# Substitutions in a nanobody against a Streptomyces three-helix bundle protein

The target was a three-helix bundle dimerization domain-containing protein from Streptomyces, possibly just one domain of it.

Target sequence: MATDPREDEAIRGVYEQLKAAYGETHSPGDIQAVVAGACAVFGDGPVRDFIPILVEHRARRILDGASG

Starting nanobody, numbered sequentially rather than by an antibody scheme: QVQLVESGGGLVQTGGSLRLSCAASGRTSSTYSVGWFRQAPGKEREFVSSIYLKFGIPFYANSVKGRFTISRDNAKNTVYLQMNSLKAEDTAVYYCAAAVRGRYSSSPASAYDYWGQGTQVTVSS

No experiment stands behind the structures or binding outcomes here; all are computed predictions.

## CDR2 and its CDR3 partner

In trial 1, predicted binding by the F59W variant trailed that of the starting design. Neither had a dependable pose, so no contact could explain why the larger ring in CDR2 fared worse.

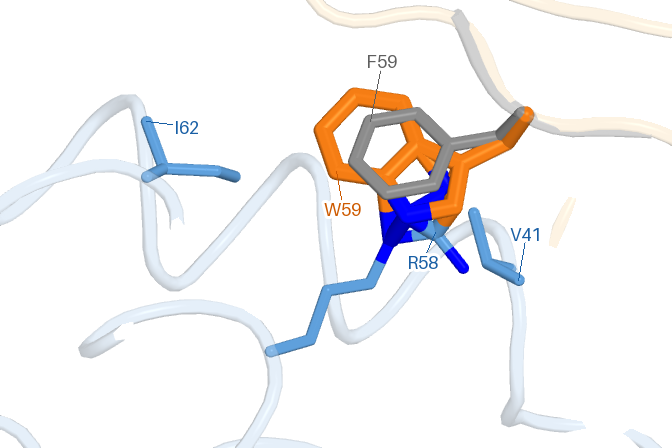
F59W near the target's Val41, Arg58 and Ile62, with the old side chain gray, the new one orange and target residues blue. In every panel, a dashed line is a polar contact in that particular model; the text follows the consensus of the predictions, so the two can differ.

In trial 2, computed affinity after I57S/Y104H stood below that of the start. The substitutions reduced hydrophobic surface in CDR2 and CDR3, but the placement remained uncertain, leaving the cause open.

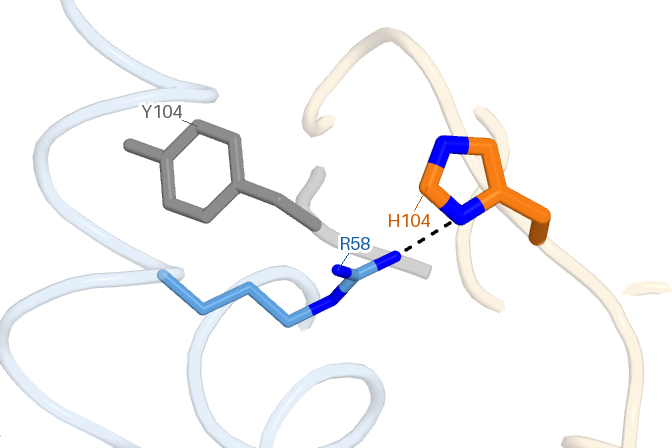
Y104H with the target's Arg58.

Trial 3, F55Y, made the nanobody bind far better in the prediction. A well-defined pose appeared, with CDR2's Tyr55 hydrogen bonding to the target's His26 and resting against its Ile62. Tyrosine adds only a hydroxyl to phenylalanine, so that polar anchor plausibly helped settle the loop. This became the best design so far.

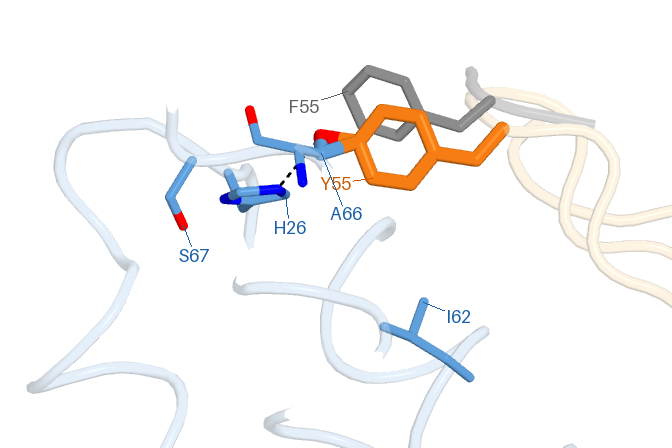
F55Y among the target's His26, Ile62, Ala66 and Ser67.

Trial 4 set Y104E against that design, and the variant was predicted to bind far more weakly. CDR3's Tyr104 had hydrogen bonded to the side chain and backbone of the target's Asp8 while covering its Ile11, Arg12 and Tyr15. With glutamate, the pose became unreliable. Losing the ring and bringing a negative charge near Asp8 probably both hurt.

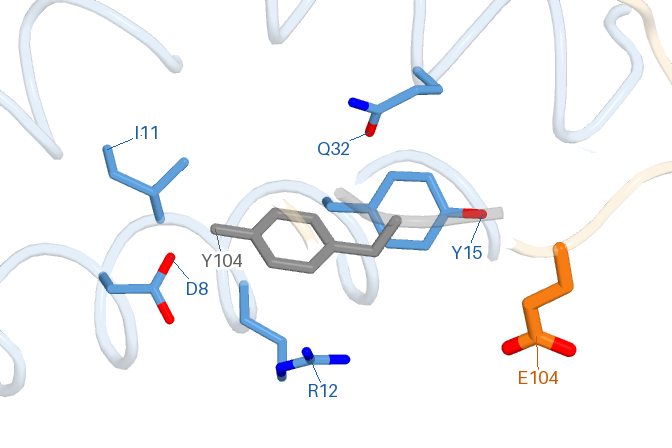
Y104E overlaid on the earlier pose, with the target's Asp8, Ile11, Arg12 and Tyr15.

## CDR1 and CDR2 around the target's Asp30

In trial 5, Y32L/Y52F was computed to be strongly unfavorable for binding. CDR1's Tyr32 had hydrogen bonded to the target's Ser27 and lain against its Gly29 and Asp30, whereas leucine held no steady contact. CDR2's Phe52 stayed against the target's Asp30, Ala33 and Val34 but lost the tyrosine's hydrogen bond to Asp30 and its contact with Ile62. The pose shifted, breaking hydrogen bonds from binder residues 54, 55 and 104 too. This polar patch seemed to suit hydroxyls, though the blame could not be divided.

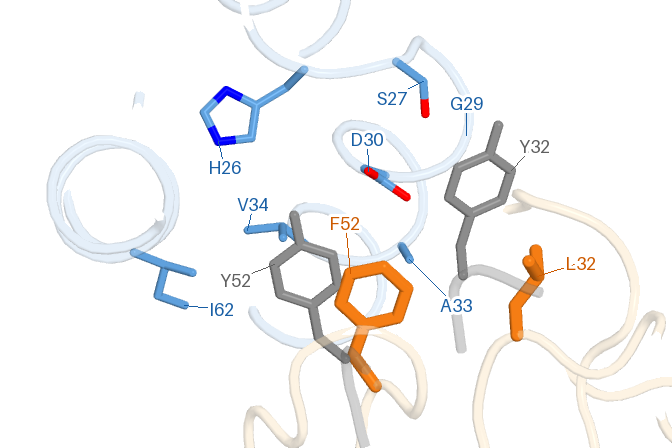
Y52F and Y32L with the target's Ser27, Gly29, Asp30 and Ala33.

With Y32I/F59Q/S107L in trial 6, predicted binding suffered badly. No trustworthy pose remained. Isoleucine could not supply Tyr32's hydrogen bond, and polar glutamine replaced a ring that had covered the target's Gly37, Ala38 and Ile62. Either loss could have mattered, while CDR3's Ser107 had only grazed the target's Met1.

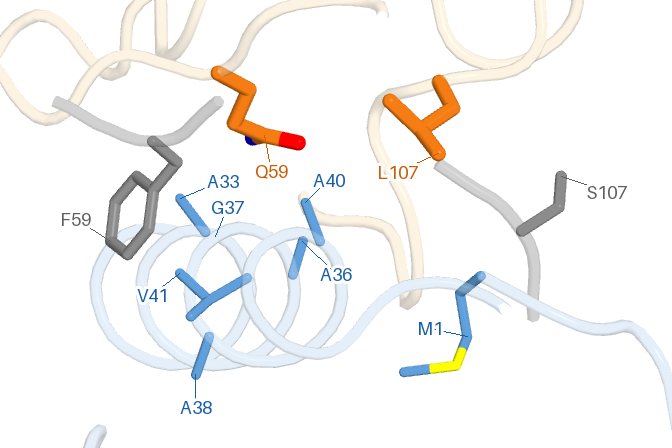
F59Q and S107L with the target's Met1, Gly37, Ala38 and Val41.

In trial 7, modelled binding by the Y32N/Y55H/S106K variant fell short of the best design so far. The binder's Asn32 kept the hydrogen bond to the target's Ser27 but covered less surface, and His55 only brushed the target's His26 and Ile62. Tyr52 also lost its bond to the target's Asp30. Lys106 in CDR3 made closer contact with the target's Asp8 than serine had, apparently too little to compensate.

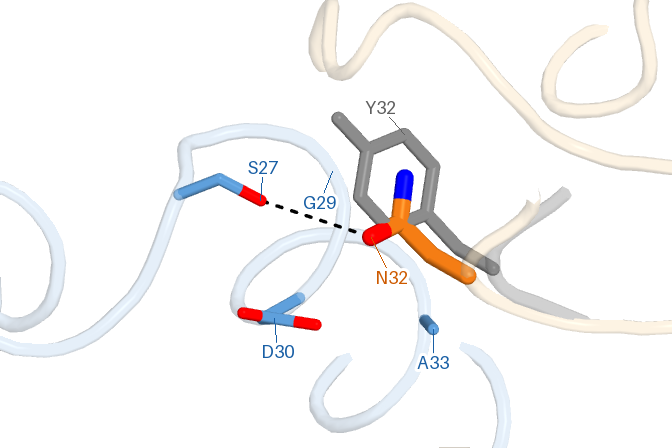
Y32N beside the target's Ser27, Gly29, Asp30 and Ala33.

In trial 8, expected affinity after K54Q/S107K stood far below that of the best design so far. CDR2's Lys54 had formed a salt bridge with the target's Asp30 and a hydrogen bond to its Thr25 backbone. The variant had no reliable placement. Neutral glutamine cannot form a salt bridge, a likely cause, although Lys107 may have contributed.

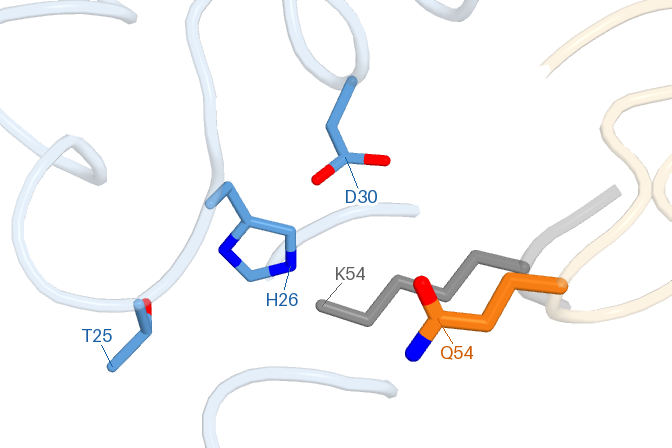
K54Q overlaid on the earlier pose, with the target's Thr25, His26 and Asp30.

## The helix faces under CDR2 and CDR3

Trial 9, F59S/S106G, made the nanobody a much poorer binder in the calculations. The pose was again uncertain. Small residues like the target's Gly37 and Ala38 leave room for a ring to lie against a helix, and serine probably could not fill the space Phe59 vacated. The binder's Ser106 had made only glancing contacts, though glycine might have loosened its loop.

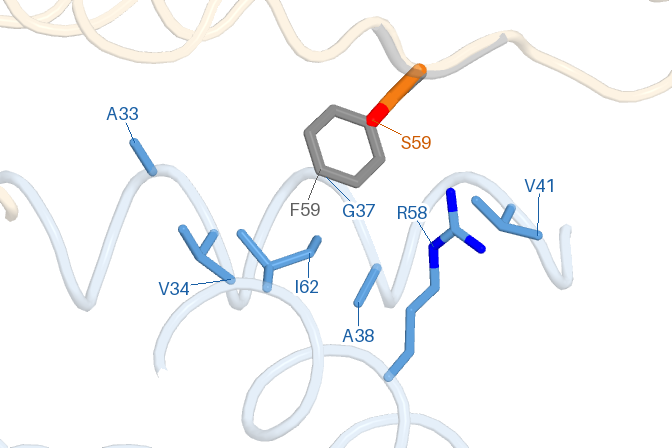
F59S overlaid on the earlier pose, with the target's Gly37, Ala38, Val41 and Ile62.

Trial 10 compared I57F/S107Y with the best design so far, and the variant's predicted binding was far weaker. Phe57 kept isoleucine's contact with the target's Ile62 and added Gly68, while Tyr107 reached the target's Thr3, Asp44 and Arg48. However, the pose moved, Tyr52 left the target's Val34 and Ile62, and framework Lys65 approached the target's similarly charged Arg58. The rings may have gained peripheral contacts at the expense of overall fit.

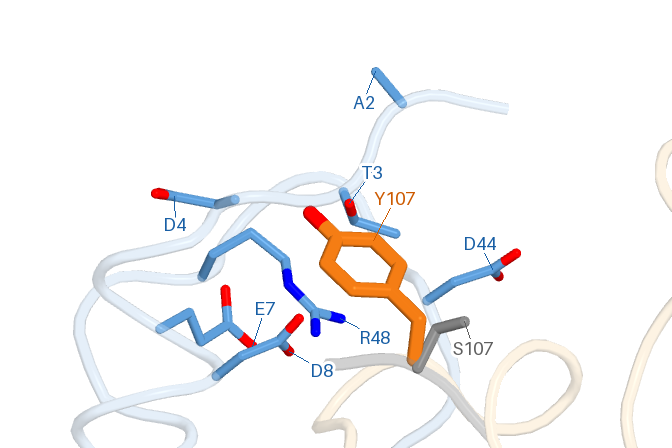
S107Y with the target's Thr3, Asp44 and Arg48, the old binder overlaid on the new pose.

In trial 11, G102Y was unfavorable for predicted binding. CDR3's Gly102 had hydrogen bonded through its backbone to the target's Tyr15. Tyrosine instead lay against the target's Gly29, Gln32 and Ala33, and the pose shifted much as in trial 10. One possible reading is that the ring gave up a hydrogen bond without supplying another.

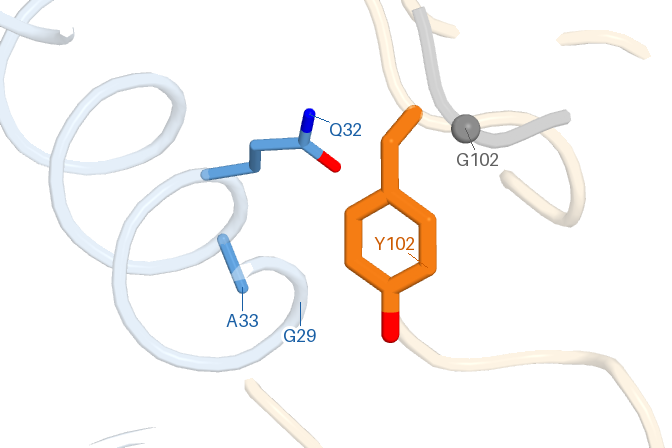
G102Y with the target's Gly29, Gln32 and Ala33, the old binder overlaid on the new pose.

With G102Q/R103I/S105T in trial 12, computed binding improved. Gln102 hydrogen bonded to the target's Gly29 backbone and Gln32, the backbone of Ile103 also bonded to that glutamine, and Thr105 made light contacts. As the pose shifted, Tyr55 bonded to the target's Asp30 and framework Phe47 met its Val41.

The binder's Tyr32 and Tyr52 lost the same contacts as in trials 10 and 11, so those losses alone did not decide the outcome. The new hydrogen bonds may have made the difference, but no substitution was isolated. All three were carried forward.

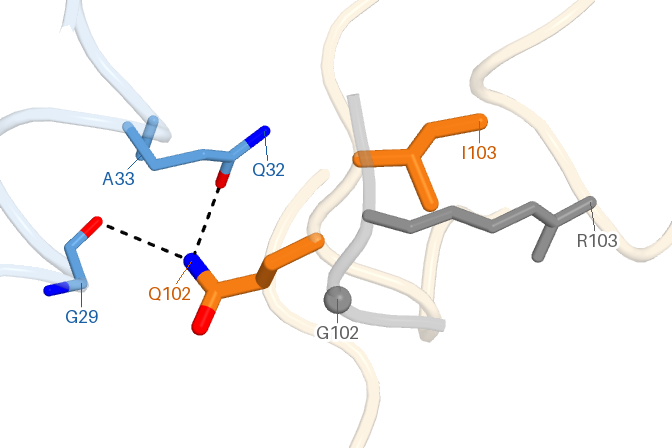
G102Q and R103I with the target's Gly29, Gln32 and Ala33, the old binder overlaid on the new pose.

In trial 13, predicted binding by the Y52N/K54R/Y104E variant lagged far behind the best design so far. No dependable pose survived. Tyr52 and Lys54 had both engaged the target's Asp30, and Tyr104 had by then settled against its Arg12, Tyr15 and Gln32. Y104E alone had been very damaging in trial 4, so this said little about the other substitutions.

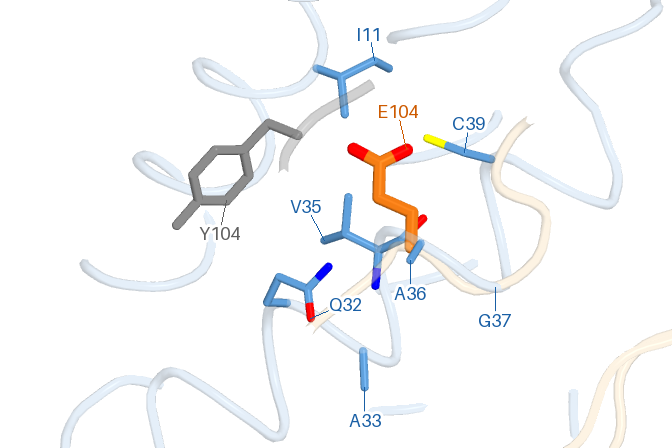
Y104E overlaid on the earlier pose, with the target's Ile11, Gln32, Val35 and Ala36.

In trial 14, modelled affinity after P58N/Q102R stood about level with the best design so far. CDR2 position 58 only skimmed the target's Gly68 with either residue. Arg102 reproduced glutamine's hydrogen bonds to the target's Gly29 backbone and Gln32, suggesting that a long, flexible donor suited the site, charged or not. Neither substitution was kept.

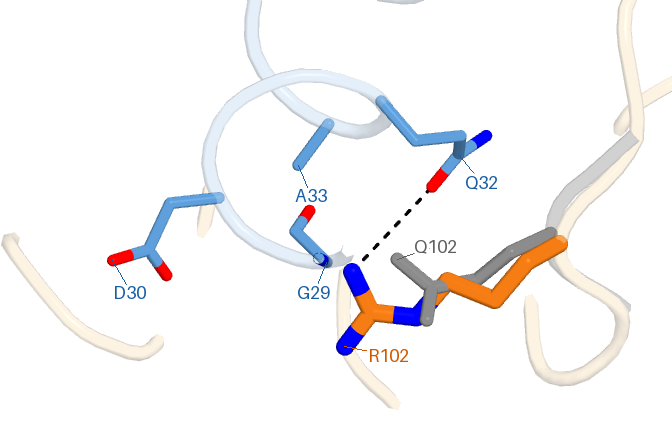
Q102R beside the target's Gly29, Asp30, Gln32 and Ala33.

## The target's N-terminus and the Ile62 patch

Trial 15, S106A/A109L, made the nanobody bind better according to the prediction. Ala106 gave up serine's side-chain hydrogen bonds to the target's Glu7 and Asp8, but kept the contact with Glu7 and the backbone bond to Asp8. Leu109, also in CDR3, rested against the target's Met1, which alanine had scarcely reached. That hydrophobic contact may have helped, and exposed hydrogen bonds often add little because water competes for them. Both substitutions were kept, their separate effects unknown.

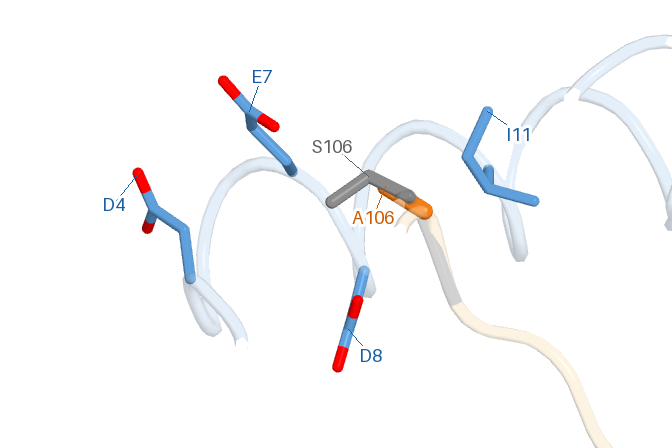
S106A near the target's Asp4, Glu7, Asp8 and Ile11.

Trial 16 put Y52R/F59H against this design, and the variant was expected to bind much more weakly. It could not be placed reliably. Arginine might in principle have paired with the target's Asp30, but it removed the ring lying on Ala33. Histidine, smaller and more polar than Phe59, probably suited the target's nonpolar Gly37, Ala38, Val41 and Ile62 poorly.

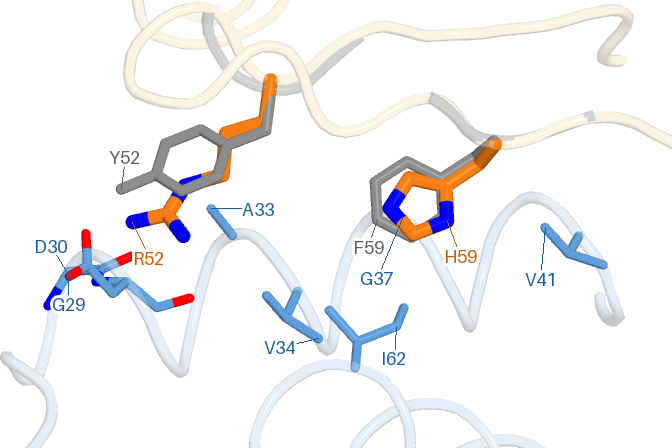
F59H and Y52R overlaid on the earlier pose, with the target's Asp30, Ala33, Gly37, Val41 and Ile62.

In trial 17, K54H/I57Y/T105R was strongly unfavorable for computed binding. The pose became uncertain. The replaced residues had supplied the salt bridge to the target's Asp30, a contact with its Ile62 and a hydrogen bond to its Asp8, respectively. Mostly neutral histidine is a poor stand-in for lysine, but the two bulkier replacements could also have been responsible.

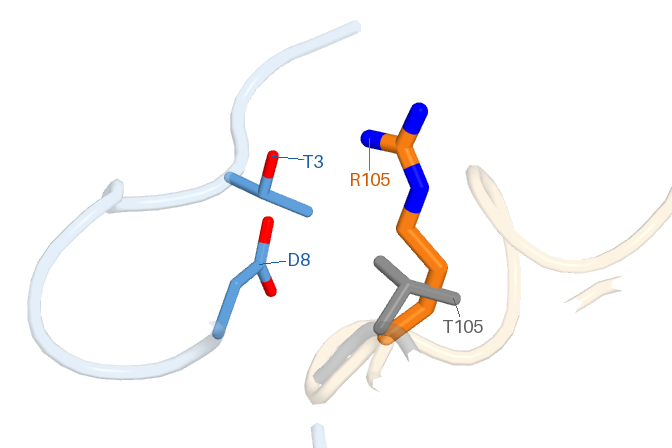
T105R beside the target's Thr3 and Asp8.

With F59Y in trial 18, predicted binding suffered. Tyrosine touched the same target residues as phenylalanine (Gly37, Ala38, Val41 and Ile62), so the contacts did not explain the drop. Unlike at binder position 55, the added hydroxyl found no partner, and burying it may have carried a cost.

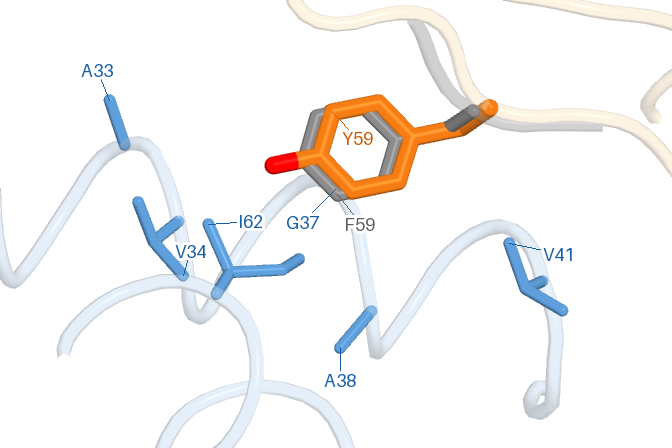
F59Y among the target's Gly37, Ala38, Val41 and Ile62.

In trial 19, modelled binding by the I57T/L109W variant trailed the best design so far by a wide margin. Thr57 hardly reached the target's Ile62, while Trp109 contacted its Met1 as leucine had. The weakened hydrophobic contact at position 57 was the visible loss, although tryptophan's bulk could not be ruled out.

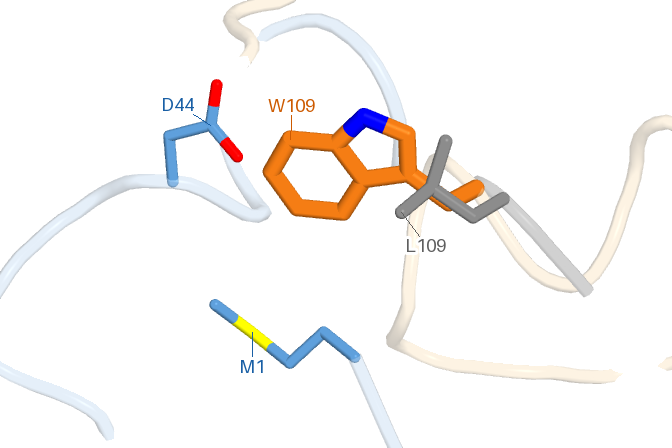
L109W with the target's Met1 and Asp44.

## What this target wants from a binder

The best design overall came from trial 15 and carried F55Y/G102Q/R103I/S105T/S106A/A109L. It had a confidently modelled interface and was predicted to bind far better than the start.

Final sequence: QVQLVESGGGLVQTGGSLRLSCAASGRTSSTYSVGWFRQAPGKEREFVSSIYLKYGIPFYANSVKGRFTISRDNAKNTVYLQMNSLKAEDTAVYYCAAAVRQIYTASPLSAYDYWGQGTQVTVSS

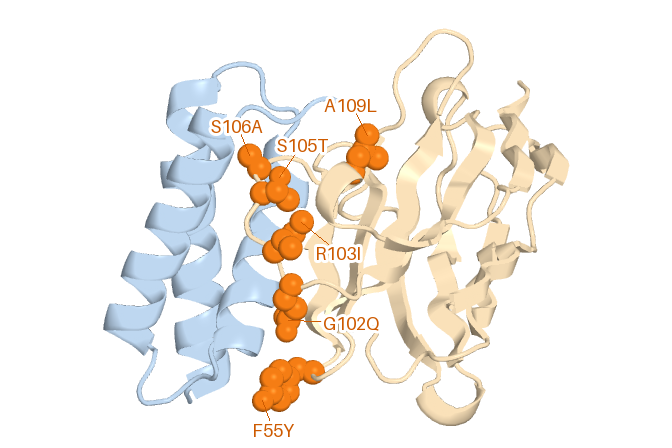
The final complex, with the target pale blue, the binder pale orange and side chains that differ from the start as orange spheres.

The predictions favored hydrogen-bond donors around the target's Asp30, supplied by the binder's Tyr52, Tyr55 and positively charged Lys54. Of these, Tyr55 had the clearest support, from a single substitution. The target's Gln32 was met by the binder's Tyr32, the backbone of residue 103 and a long polar side chain at 102, either glutamine or arginine.

On the nonpolar patch formed by the target's Gly37, Ala38, Val41 and Ile62, they favored phenylalanine at binder position 59, with Ile57 alongside. Along the target's first helix, they favored aromatic Tyr104 over Arg12 and Tyr15, and compact Thr105 and Ala106 by Asp8, with Leu109 against the target's Met1.

Single substitutions argued against glutamate at binder position 104, tyrosine at 102, and tyrosine or tryptophan at 59. Combined substitutions gave less certain warnings against removing the hydroxyls at 32 and 52, neutralizing 54, replacing Ile57 with polar or aromatic residues, and enlarging Ser107.